# Side-chain changes in a nanobody against the anti-sigma F factor antagonist

The target was the anti-sigma F factor antagonist from Eubacteriales.

Target sequence: MDKVQLKYETNNNTLIVELEGELDHHVAEDIRIELDDIIERKRIRNLIFDMGLLHFMDSSGIGVIMGRYKNISKLGGKVAVVEVPDKIDKIFTLAGLYRIVEKYQNKREAINRM

Starting nanobody, numbered sequentially along its chain: AVQLQASGGGFVQPGGSLRLSCAASGFTEDINKMGWFRQAPGKEREFVSYIYWYSGRTYYEDSVKGRFTISRDNSKNTVYLQMNSLRAEDTATYYCAASFGSLSTNPEKMFRYWGQGTQVTVSS

In silico complex, binder last:
């Protein structure tokens, strides 16, 4: 079974989520549940996904990101992606994800411009 | 330093019940999850159950589903494992563990801190 790992850190009310491995239908619900727990418990208002160690994503992964955007935007917050690998970038472009989430080169840039 | 103290183990006949407890102390971060693992002699440590501290959502290994119940008491910083319908195959040292923020498809990797364990022996 392919491994997925998720690590996070906070900067004020911004959650930075580092994804490693493969984000697909096998793990999407677990990731959703974990993220929703942290967002509620730590009262997160902005979310940054760091994609630098992510090797694969399918439509289930797009759904995880879009679902968090829906919830965060209701709170007046923003969602961004950073360190997006070329293969993942093409998937995000085709899915229209950049119409709703912001893209920055790295988390430092995202924190500064969000 | 984070400390986890497991207790409640013992000898029980097949079909019997035991309740394990694990009290957590010494933490400065919010607990993400607490869980139970077990290790029988000569075998790899295996996942049993975990619970999300805030929401109370629970997860179980298939072999214990319906027989074991994990719960927590946030006011006592304690997680419990109610083990019913015990079988000889449940004989193991049971370890509690705590996570302060992690997710992995390997449940053992989600937990940073581990207790000393408590022995459960199921025999006629």
């Amino acid at each position: 079974m392919d491994k997925v790992q998720l690590k996070y850190e906070t900067n004020n009310n911004t959650l930075i989520v580092e994804l490693e491995g493969e984000l697909d239908h096998h793990v999407a619900e677990d990731i959703r549940i974990e993220l929703d727990d942290i967002i509620e418990r730590k009262r997160i208002r902005n979310l940054i996904f760091d994609m630098g160690l992510l090797h694969f994503m399918d439509s289930s992964g797009i759904g995880v990101i879009m679902g968090r955007y829906k919830n965060i935007s209701k709170l007046g917050g923003k969602v961004a992606v950073v360190e997006v690998p070329d293969k993942i970038d093409k998937i995000f472009t085709l899915a229209g994800l950049y119409r709703i989430v912001e893209k920055y080169q790295n988390k430092r840039e995202a924190i500064n411009r969000m | 330093a984070v400390q986890l103290q497991a207790s409640g183990g013992g000898f029980v006949q097949p079909g019997g019940s035991l309740r394990l407890s694990c009290a957590a102390s010494g933490f400065t971060e919010d607990i993400n999850k607490m869980g139970w693992f077990r290790q029988a002699p000569g075998k790899e440590r295996e996942f049993v159950s975990y619970i999300y501290w805030y929401s109370g959502r629970t997860y179980y290994e298939d072999s214990v589903k319906g027989r074991f119940t994990i719960s927590r008491d946030n006011s006592k910083n304690t997680v419990y494992l109610q083990m019913n319908s015990l079988r000889a195959e449940d004989t193991a040292t049971y370890y509690c563990a705590a996570s302060f923020g992690s997710l992995s498809t390997n449940p053992e990797k989600m937990f940073r801190y581990w207790g000393q364990g408590t022995q459960v022996t199921v025999s006629s």

Every structure and binding outcome described here was computed, and none was measured.

Round 1. The first change put isoleucine in place of Leu103, in the binder's CDR3 loop. The leucine had rested against the target's Leu6, Asp30, Ile31 and Glu34, its backbone hydrogen-bonded to that of Leu6. Predicted binding was reduced, and the starting design remained the current lead. The binder shifted, so that isoleucine paired its backbone with target Val4, reached Val27 and left Glu34. Binder Tyr52 and Thr105 each lost a hydrogen bond, although new polar contacts formed elsewhere. Isoleucine branches closer to the backbone than leucine, which may have made the original fit awkward.

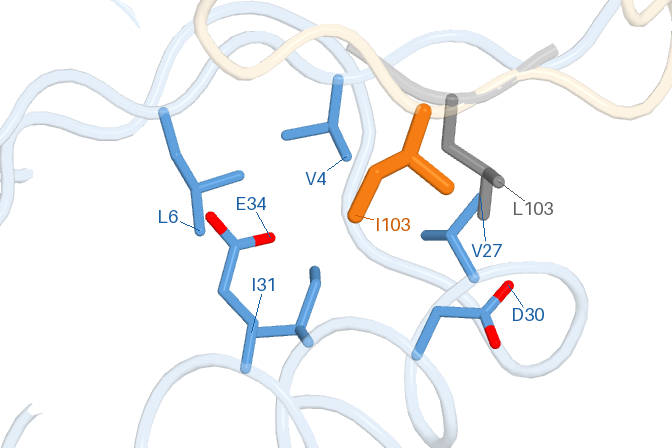
Isoleucine (orange) in place of binder Leu103 (gray), with the old binder laid onto the new pose and target Val4, Leu6, Val27, Asp30, Ile31 and Glu34 in blue. Here and below, any dashes link polar atoms that lie close in one sampled model; only those that persist from model to model count as bonds in the text.

Round 2. Asparagine went in place of Ser104, a CDR3 residue that only grazed the target's Val4 and Gln5. Predicted binding improved, and this design became the current lead. The asparagine formed a hydrogen bond with target Gln5, probably because its longer side chain spanned a gap that serine could not.

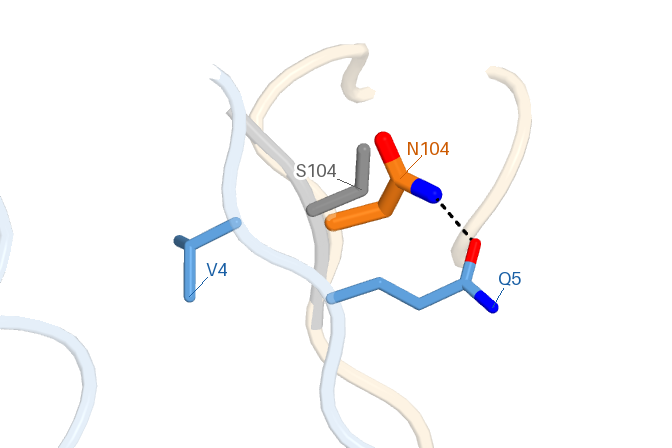
Asparagine in place of binder Ser104, beside target Val4 and Gln5.

Round 3. Tyrosine was tried in place of CDR3's Ser102, which had a backbone hydrogen bond to the target's Glu34. The change reduced predicted binding and was dropped. Tyrosine hydrogen-bonded to target Gln5 and lay along Gln5, Leu6 and Lys7, while binder Asp30 gained a salt bridge to target Lys42. The bond to Glu34 was gone, however, and it may have been worth more than the added contacts.

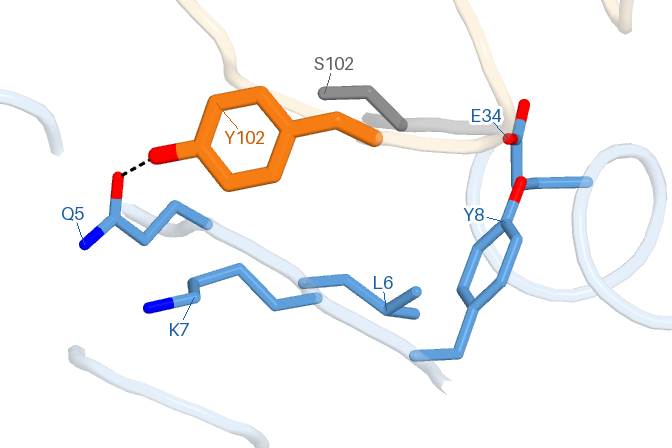
Tyrosine in place of binder Ser102, with target Gln5, Leu6, Lys7, Tyr8 and Glu34.

Round 4. The binder received alanine in place of Gly101, a CDR3 residue in faint contact with target Tyr8 and Glu34. Predicted binding was greatly reduced, so glycine stayed. No reliable pose emerged from which to read new contacts. Glycine fits tight spaces and allows backbone angles that other residues resist, and the loop may have needed either property.

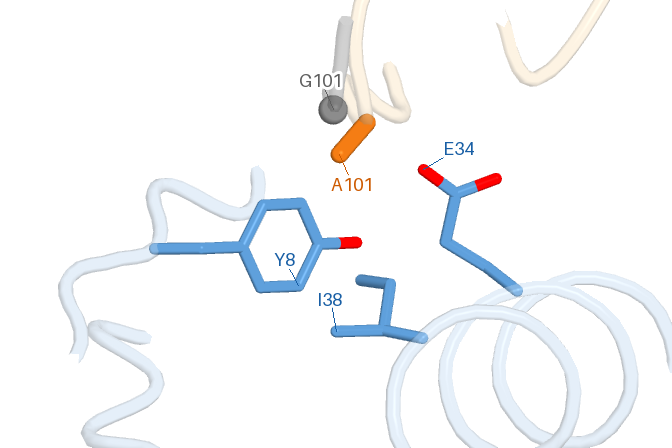
Alanine in place of binder Gly101, near target Tyr8, Glu34 and Ile38.

Round 5. This round put methionine in place of Thr105 in CDR3. The threonine had sat against target Lys3 and Val4 and shared a backbone hydrogen bond with Val4. The result was a large reduction in predicted binding, and threonine was kept. The variant could not be placed on the target with confidence. Threonine is compact and favors an extended backbone, so it plausibly supported pairing with the target's strand better than long, flexible methionine.

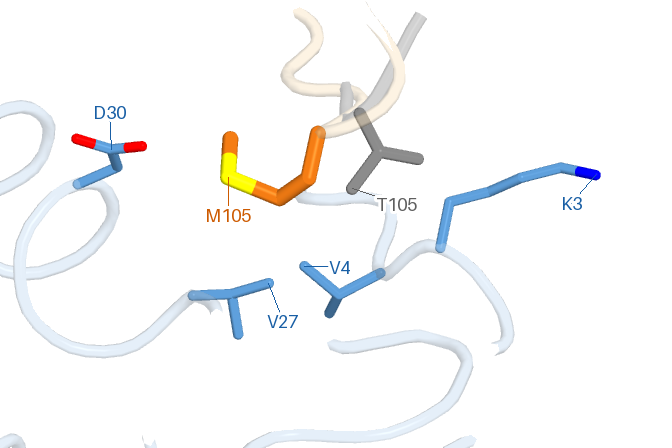
Methionine in place of binder Thr105, with target Lys3, Val4, Val27 and Asp30.

Round 6. In CDR1, tryptophan went in place of the binder's Asp30, which had a backbone hydrogen bond to target Arg41. Predicted binding was sharply reduced, and the change was discarded. The modelled complex was too uncertain to interpret. A bulky ring may have been hard to accommodate, and the change also removed a negative charge near the target's positive Arg41 and Lys42.

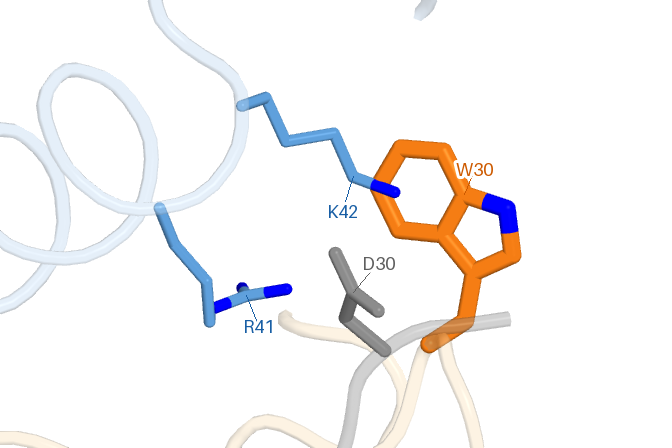
Tryptophan in place of binder Asp30, laid onto the earlier design's pose beside target Arg41 and Lys42.

Round 7. Arginine was tested in place of Tyr52 in CDR2. The tyrosine had lain across Ile33, Glu34 and Asp37 of a target helix and hydrogen-bonded to Glu34. This greatly reduced predicted binding, and the current lead stood. No dependable pose was found. Arginine might seem a natural partner for an acidic helix, but its charge apparently could not replace the fit of a flat ring tipped with a hydroxyl.

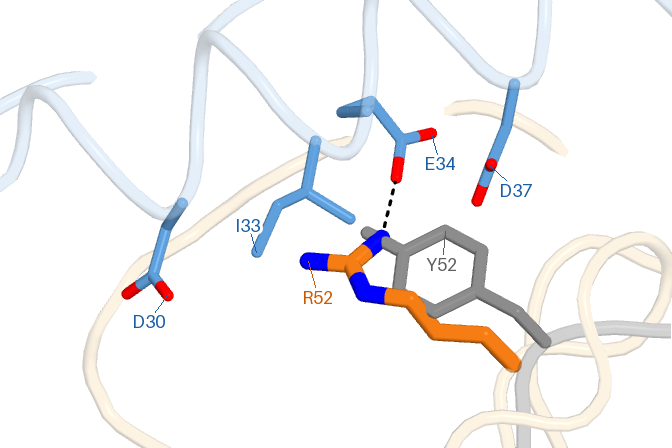
Arginine in place of binder Tyr52, with target Asp30, Ile33, Glu34 and Asp37.

Round 8. Valine went in place of binder Leu103, which spanned the target's strand at Leu6 and its helix at Asp30, Ile31 and Glu34. Predicted binding was reduced, so leucine remained. Valine kept the backbone bond and still touched target Leu6 and Glu34, but it lost Asp30 and Ile31. One carbon shorter, it probably left part of the space between strand and helix unfilled.

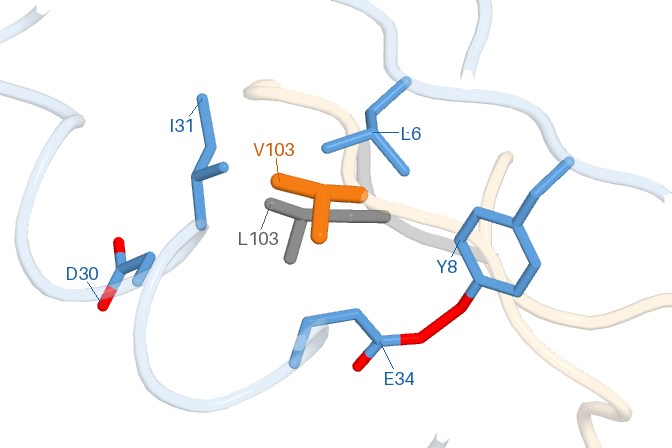
Valine in place of binder Leu103, among target Leu6, Tyr8, Asp30, Ile31 and Glu34.

Round 9. Next came alanine in place of binder Leu103, with its contacts to target Leu6, Asp30, Ile31 and Glu34. A large reduction in predicted binding followed, and the change was set aside. The binder had no well-defined position on the target. Alanine can make the same backbone hydrogen bonds as leucine, so the loss suggested that side-chain packing did much of the work here.

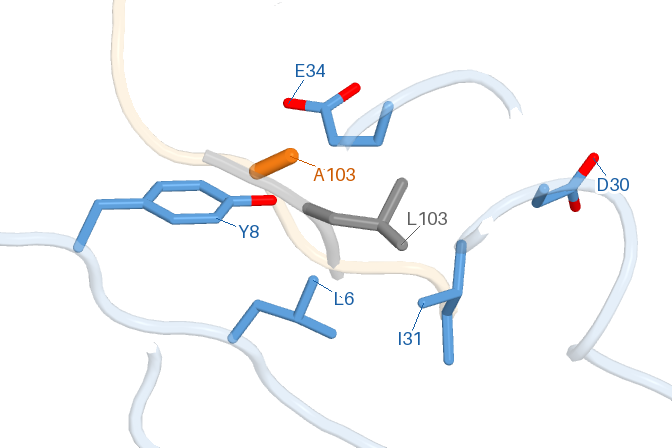
Alanine in place of binder Leu103, with target Leu6, Tyr8, Asp30, Ile31 and Glu34.

Round 10. Two changes came together: leucine in place of Arg57 in CDR2 and serine in place of Asn104 in CDR3. The arginine had leaned on target Ile33, and the asparagine had hydrogen-bonded to target Gln5. The pair reduced predicted binding, and neither was kept. Leucine still met Ile33, but serine only brushed target Asp2, Val4 and Gln5, and binder Thr105 lost its packing against Val4. Undoing the gain of round 2 could explain the result, which left leucine's own effect unknown.

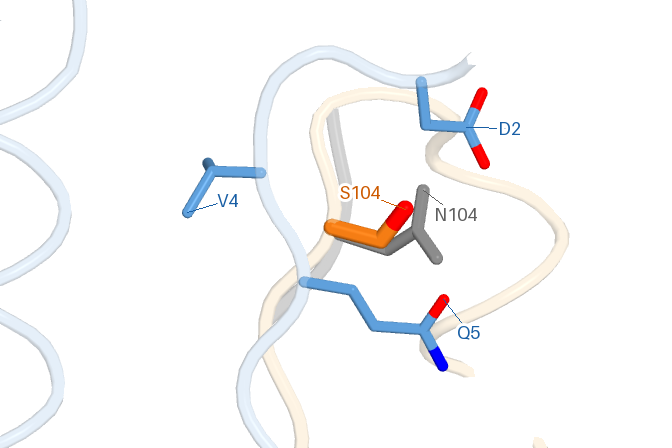
Serine in place of binder Asn104, near target Asp2, Val4 and Gln5.

Round 11. Aspartate was put in place of binder Leu103, which lay among target Leu6, Asp30, Ile31 and Glu34. Predicted binding was greatly reduced, and leucine again stayed. The prediction gave no trustworthy arrangement of the two proteins. In the earlier pose, aspartate would have buried a negative charge between hydrophobic side chains and two acidic ones, probably at a high cost.

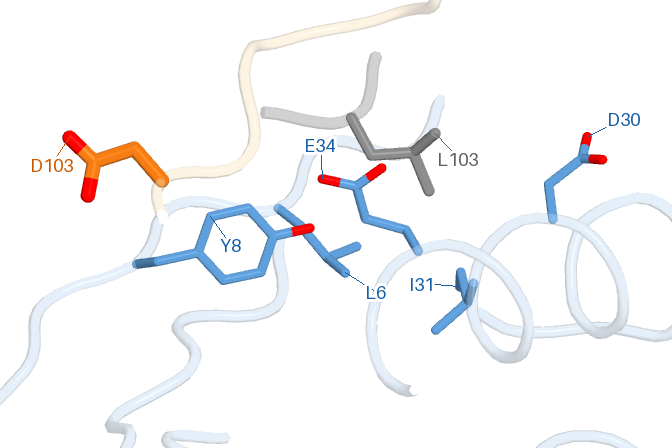
Aspartate in place of binder Leu103, laid onto the earlier design's pose among target Leu6, Tyr8, Asp30, Ile31 and Glu34.

Round 12. The binder took lysine in place of Tyr54 in CDR2, along with alanine in place of Ser102. The tyrosine had touched target Glu40 and Arg41 and hydrogen-bonded to Glu40, while the serine had its backbone bond to target Glu34. Together they strongly reduced predicted binding, and both were dropped. No credible pose remained. Lysine may have been repelled by Arg41, or alanine may have unsettled CDR3, but their effects could not be separated.

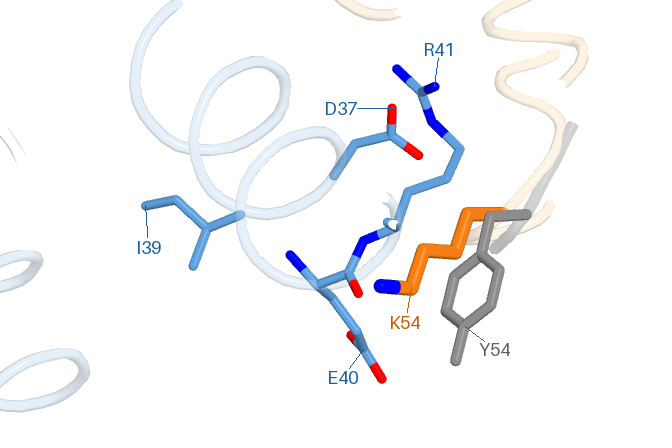
Lysine in place of binder Tyr54, laid onto the earlier design's pose near target Asp37, Ile39, Glu40 and Arg41.

Round 13. Tyrosine went in place of binder Leu103, the neighbor of target Leu6, Asp30, Ile31 and Glu34. Predicted binding was improved, and this design, which also carried Asn104, became the current lead. Tyrosine preserved those contacts and the backbone bond to Leu6, reached target Val4 and hydrogen-bonded to target Asp30. Binder Thr105 also gained a hydrogen bond to the backbone of Val4. The ring likely filled the space between strand and helix more completely, with a hydroxyl suited to its polar rim.

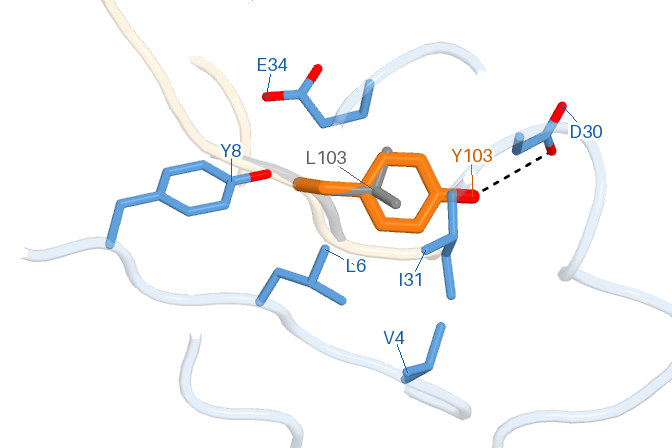
Tyrosine in place of binder Leu103, among target Val4, Leu6, Tyr8, Asp30, Ile31 and Glu34.

Round 14. CDR3 received tryptophan in place of Gly101 and valine in place of Thr105. The glycine had lightly touched target Tyr8, Glu34 and Arg41, while the threonine had rested on target Lys3 and Val4 and hydrogen-bonded to their backbones. Predicted binding was greatly reduced, and neither change survived. Tryptophan spread over target Tyr8, Asp37, Ile38, Arg41 and Lys42. Valine kept the backbone pairing with Val4 but, having no hydroxyl, lost threonine's side-chain bonds. Binder Asp30 and Asn32 lost their hydrogen bonds to target Arg41 and Asp37, though the former gained a salt bridge to Lys42. Either change, or both, could have been responsible.

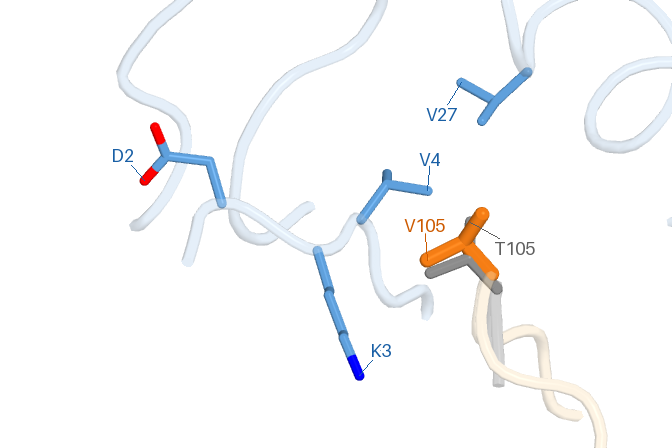
Valine in place of binder Thr105, with target Asp2, Lys3, Val4 and Val27.

Round 15. Lysine was tried in place of binder Arg57, which rested on target Ile33. Predicted binding was essentially unchanged, and the current lead kept its arginine. Lysine touched Ile33 too, as leucine had earlier, suggesting that this contact relied on a stretch of hydrocarbon more than on a particular charged tip.

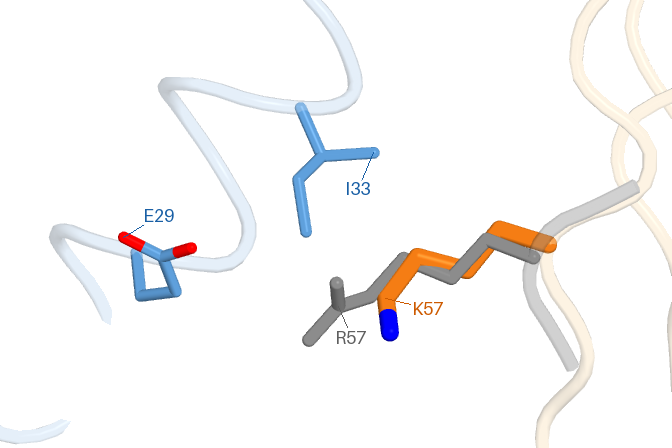
Lysine in place of binder Arg57, beside target Glu29 and Ile33.

Round 16. Arginine went in place of binder Tyr103, which contacted target Val4, Leu6, Asp30, Ile31 and Glu34 and had hydrogen bonds to Leu6 and Asp30. The change sharply reduced predicted binding, so tyrosine was retained. Where the variant would sit was uncertain. Despite the acidic residues nearby, a positive charge fared poorly, as a negative one had, which fitted a site with a mainly hydrophobic floor.

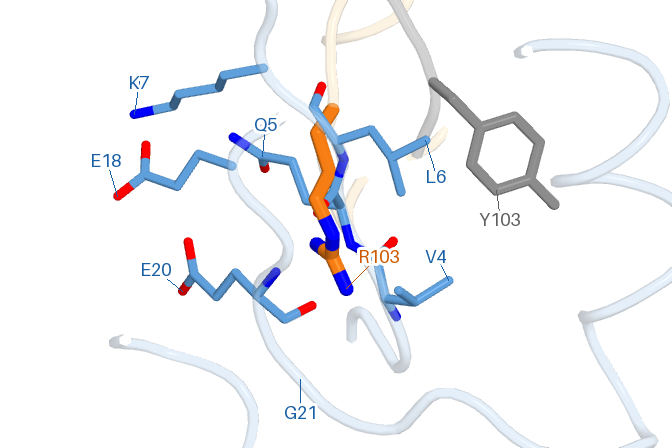
Arginine in place of binder Tyr103, laid onto the earlier design's pose, with target Val4, Gln5, Leu6, Lys7, Glu18, Glu20 and Gly21.

Round 17. CDR2 received leucine in place of Tyr54 and arginine in place of Ser55. The tyrosine had touched and hydrogen-bonded to target Glu40, whereas the serine had no consistent partner. Predicted binding improved, and both changes entered the current lead. Leucine lay against target Glu40 and Arg41, and arginine formed a salt bridge with Glu40. Binder Asp30 traded its backbone bond to Arg41 for a packing contact, and binder Tyr103 lost its hydrogen bond to target Asp30. The new charge pair was a plausible source of the gain, but neither change was tested alone.

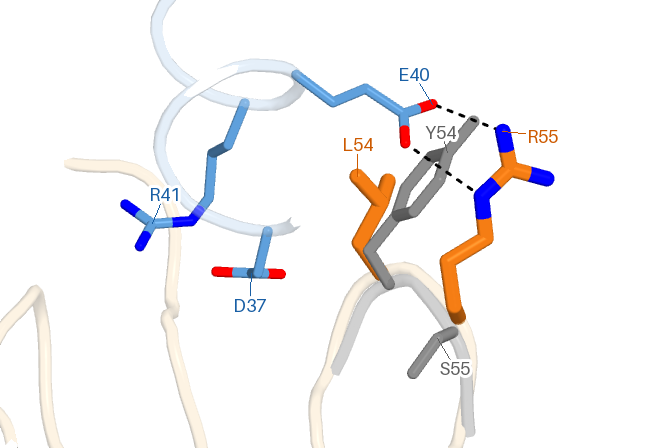
Leucine in place of binder Tyr54 and arginine in place of binder Ser55, with target Asp37, Glu40 and Arg41.

Round 18. Asparagine was tested in place of binder Tyr103, which still lay against target Val4, Leu6, Asp30, Ile31 and Glu34 and paired its backbone with Leu6. Predicted binding was greatly reduced, and the current lead held. No convincing complex was modelled. A small polar amide probably could not cover the hydrophobic surface that the ring had occupied.

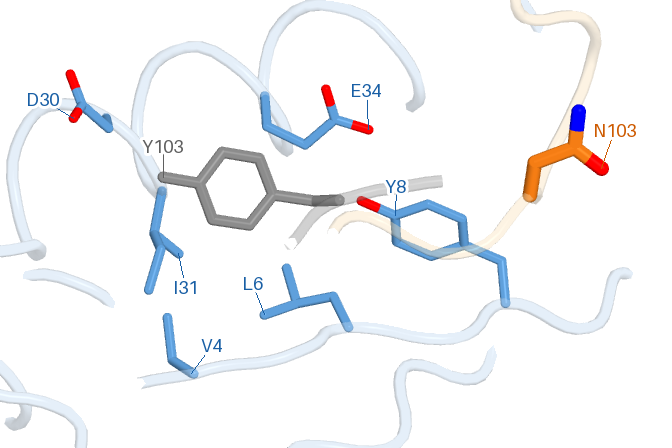
Asparagine in place of binder Tyr103, laid onto the earlier design's pose among target Val4, Leu6, Tyr8, Asp30, Ile31 and Glu34.

The best design overall came from round 17 and differed from the start by carrying Leu54, Arg55, Tyr103 and Asn104. Its predicted binding was greatly improved over that of the starting nanobody, and its interface was modelled with confidence.

Final sequence: AVQLQASGGGFVQPGGSLRLSCAASGFTEDINKMGWFRQAPGKEREFVSYIYWLRGRTYYEDSVKGRFTISRDNSKNTVYLQMNSLRAEDTATYYCAASFGSYNTNPEKMFRYWGQGTQVTVSS

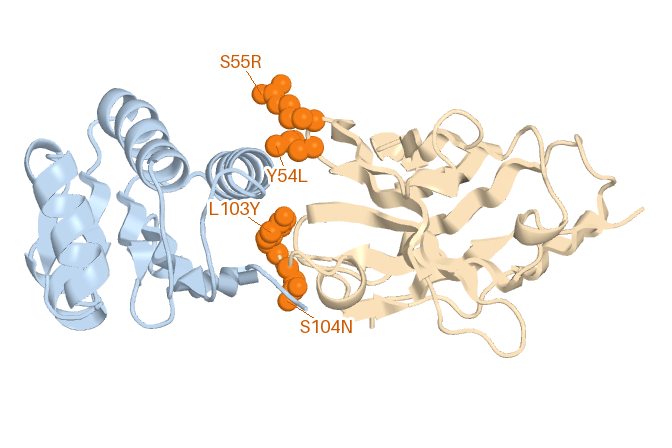
The whole final complex, with the target pale blue, the binder pale orange and the side chains that differ from the start as orange spheres.

The predictions favored a binder that held the target's N-terminal strand and the neighboring helix at once. Binder position 103 joined the two and called for a large, uncharged, mostly hydrophobic side chain, with tyrosine first and leucine next. Along the strand, binder residues 103 and 105 paired their backbones with target Leu6 and Val4. Threonine was preferred at 105, as was asparagine at 104, which in the final model hydrogen-bonded to target Asp2 and Gln5. Binder Lys109 added a salt bridge to Asp2.

Along the helix, the favored binder kept aromatic Tyr52 against target Ile33, Glu34 and Asp37, and set the pair Leu54 and Arg55 beside target Glu40. Binder position 57 accepted arginine or lysine. Binder Asn32, Lys33 and Tyr59 made polar contacts with target Asp37, Glu34 and Asp30, respectively, although their importance was never tested.

The predictions argued against small, charged or beta-branched residues (valine and isoleucine) at binder position 103, and against methionine at 105, arginine at 52 and tryptophan at 30. They also favored leaving binder Gly101 and Ser102 alone, since every variant that altered either had reduced predicted binding, even when the new side chain touched more of the target.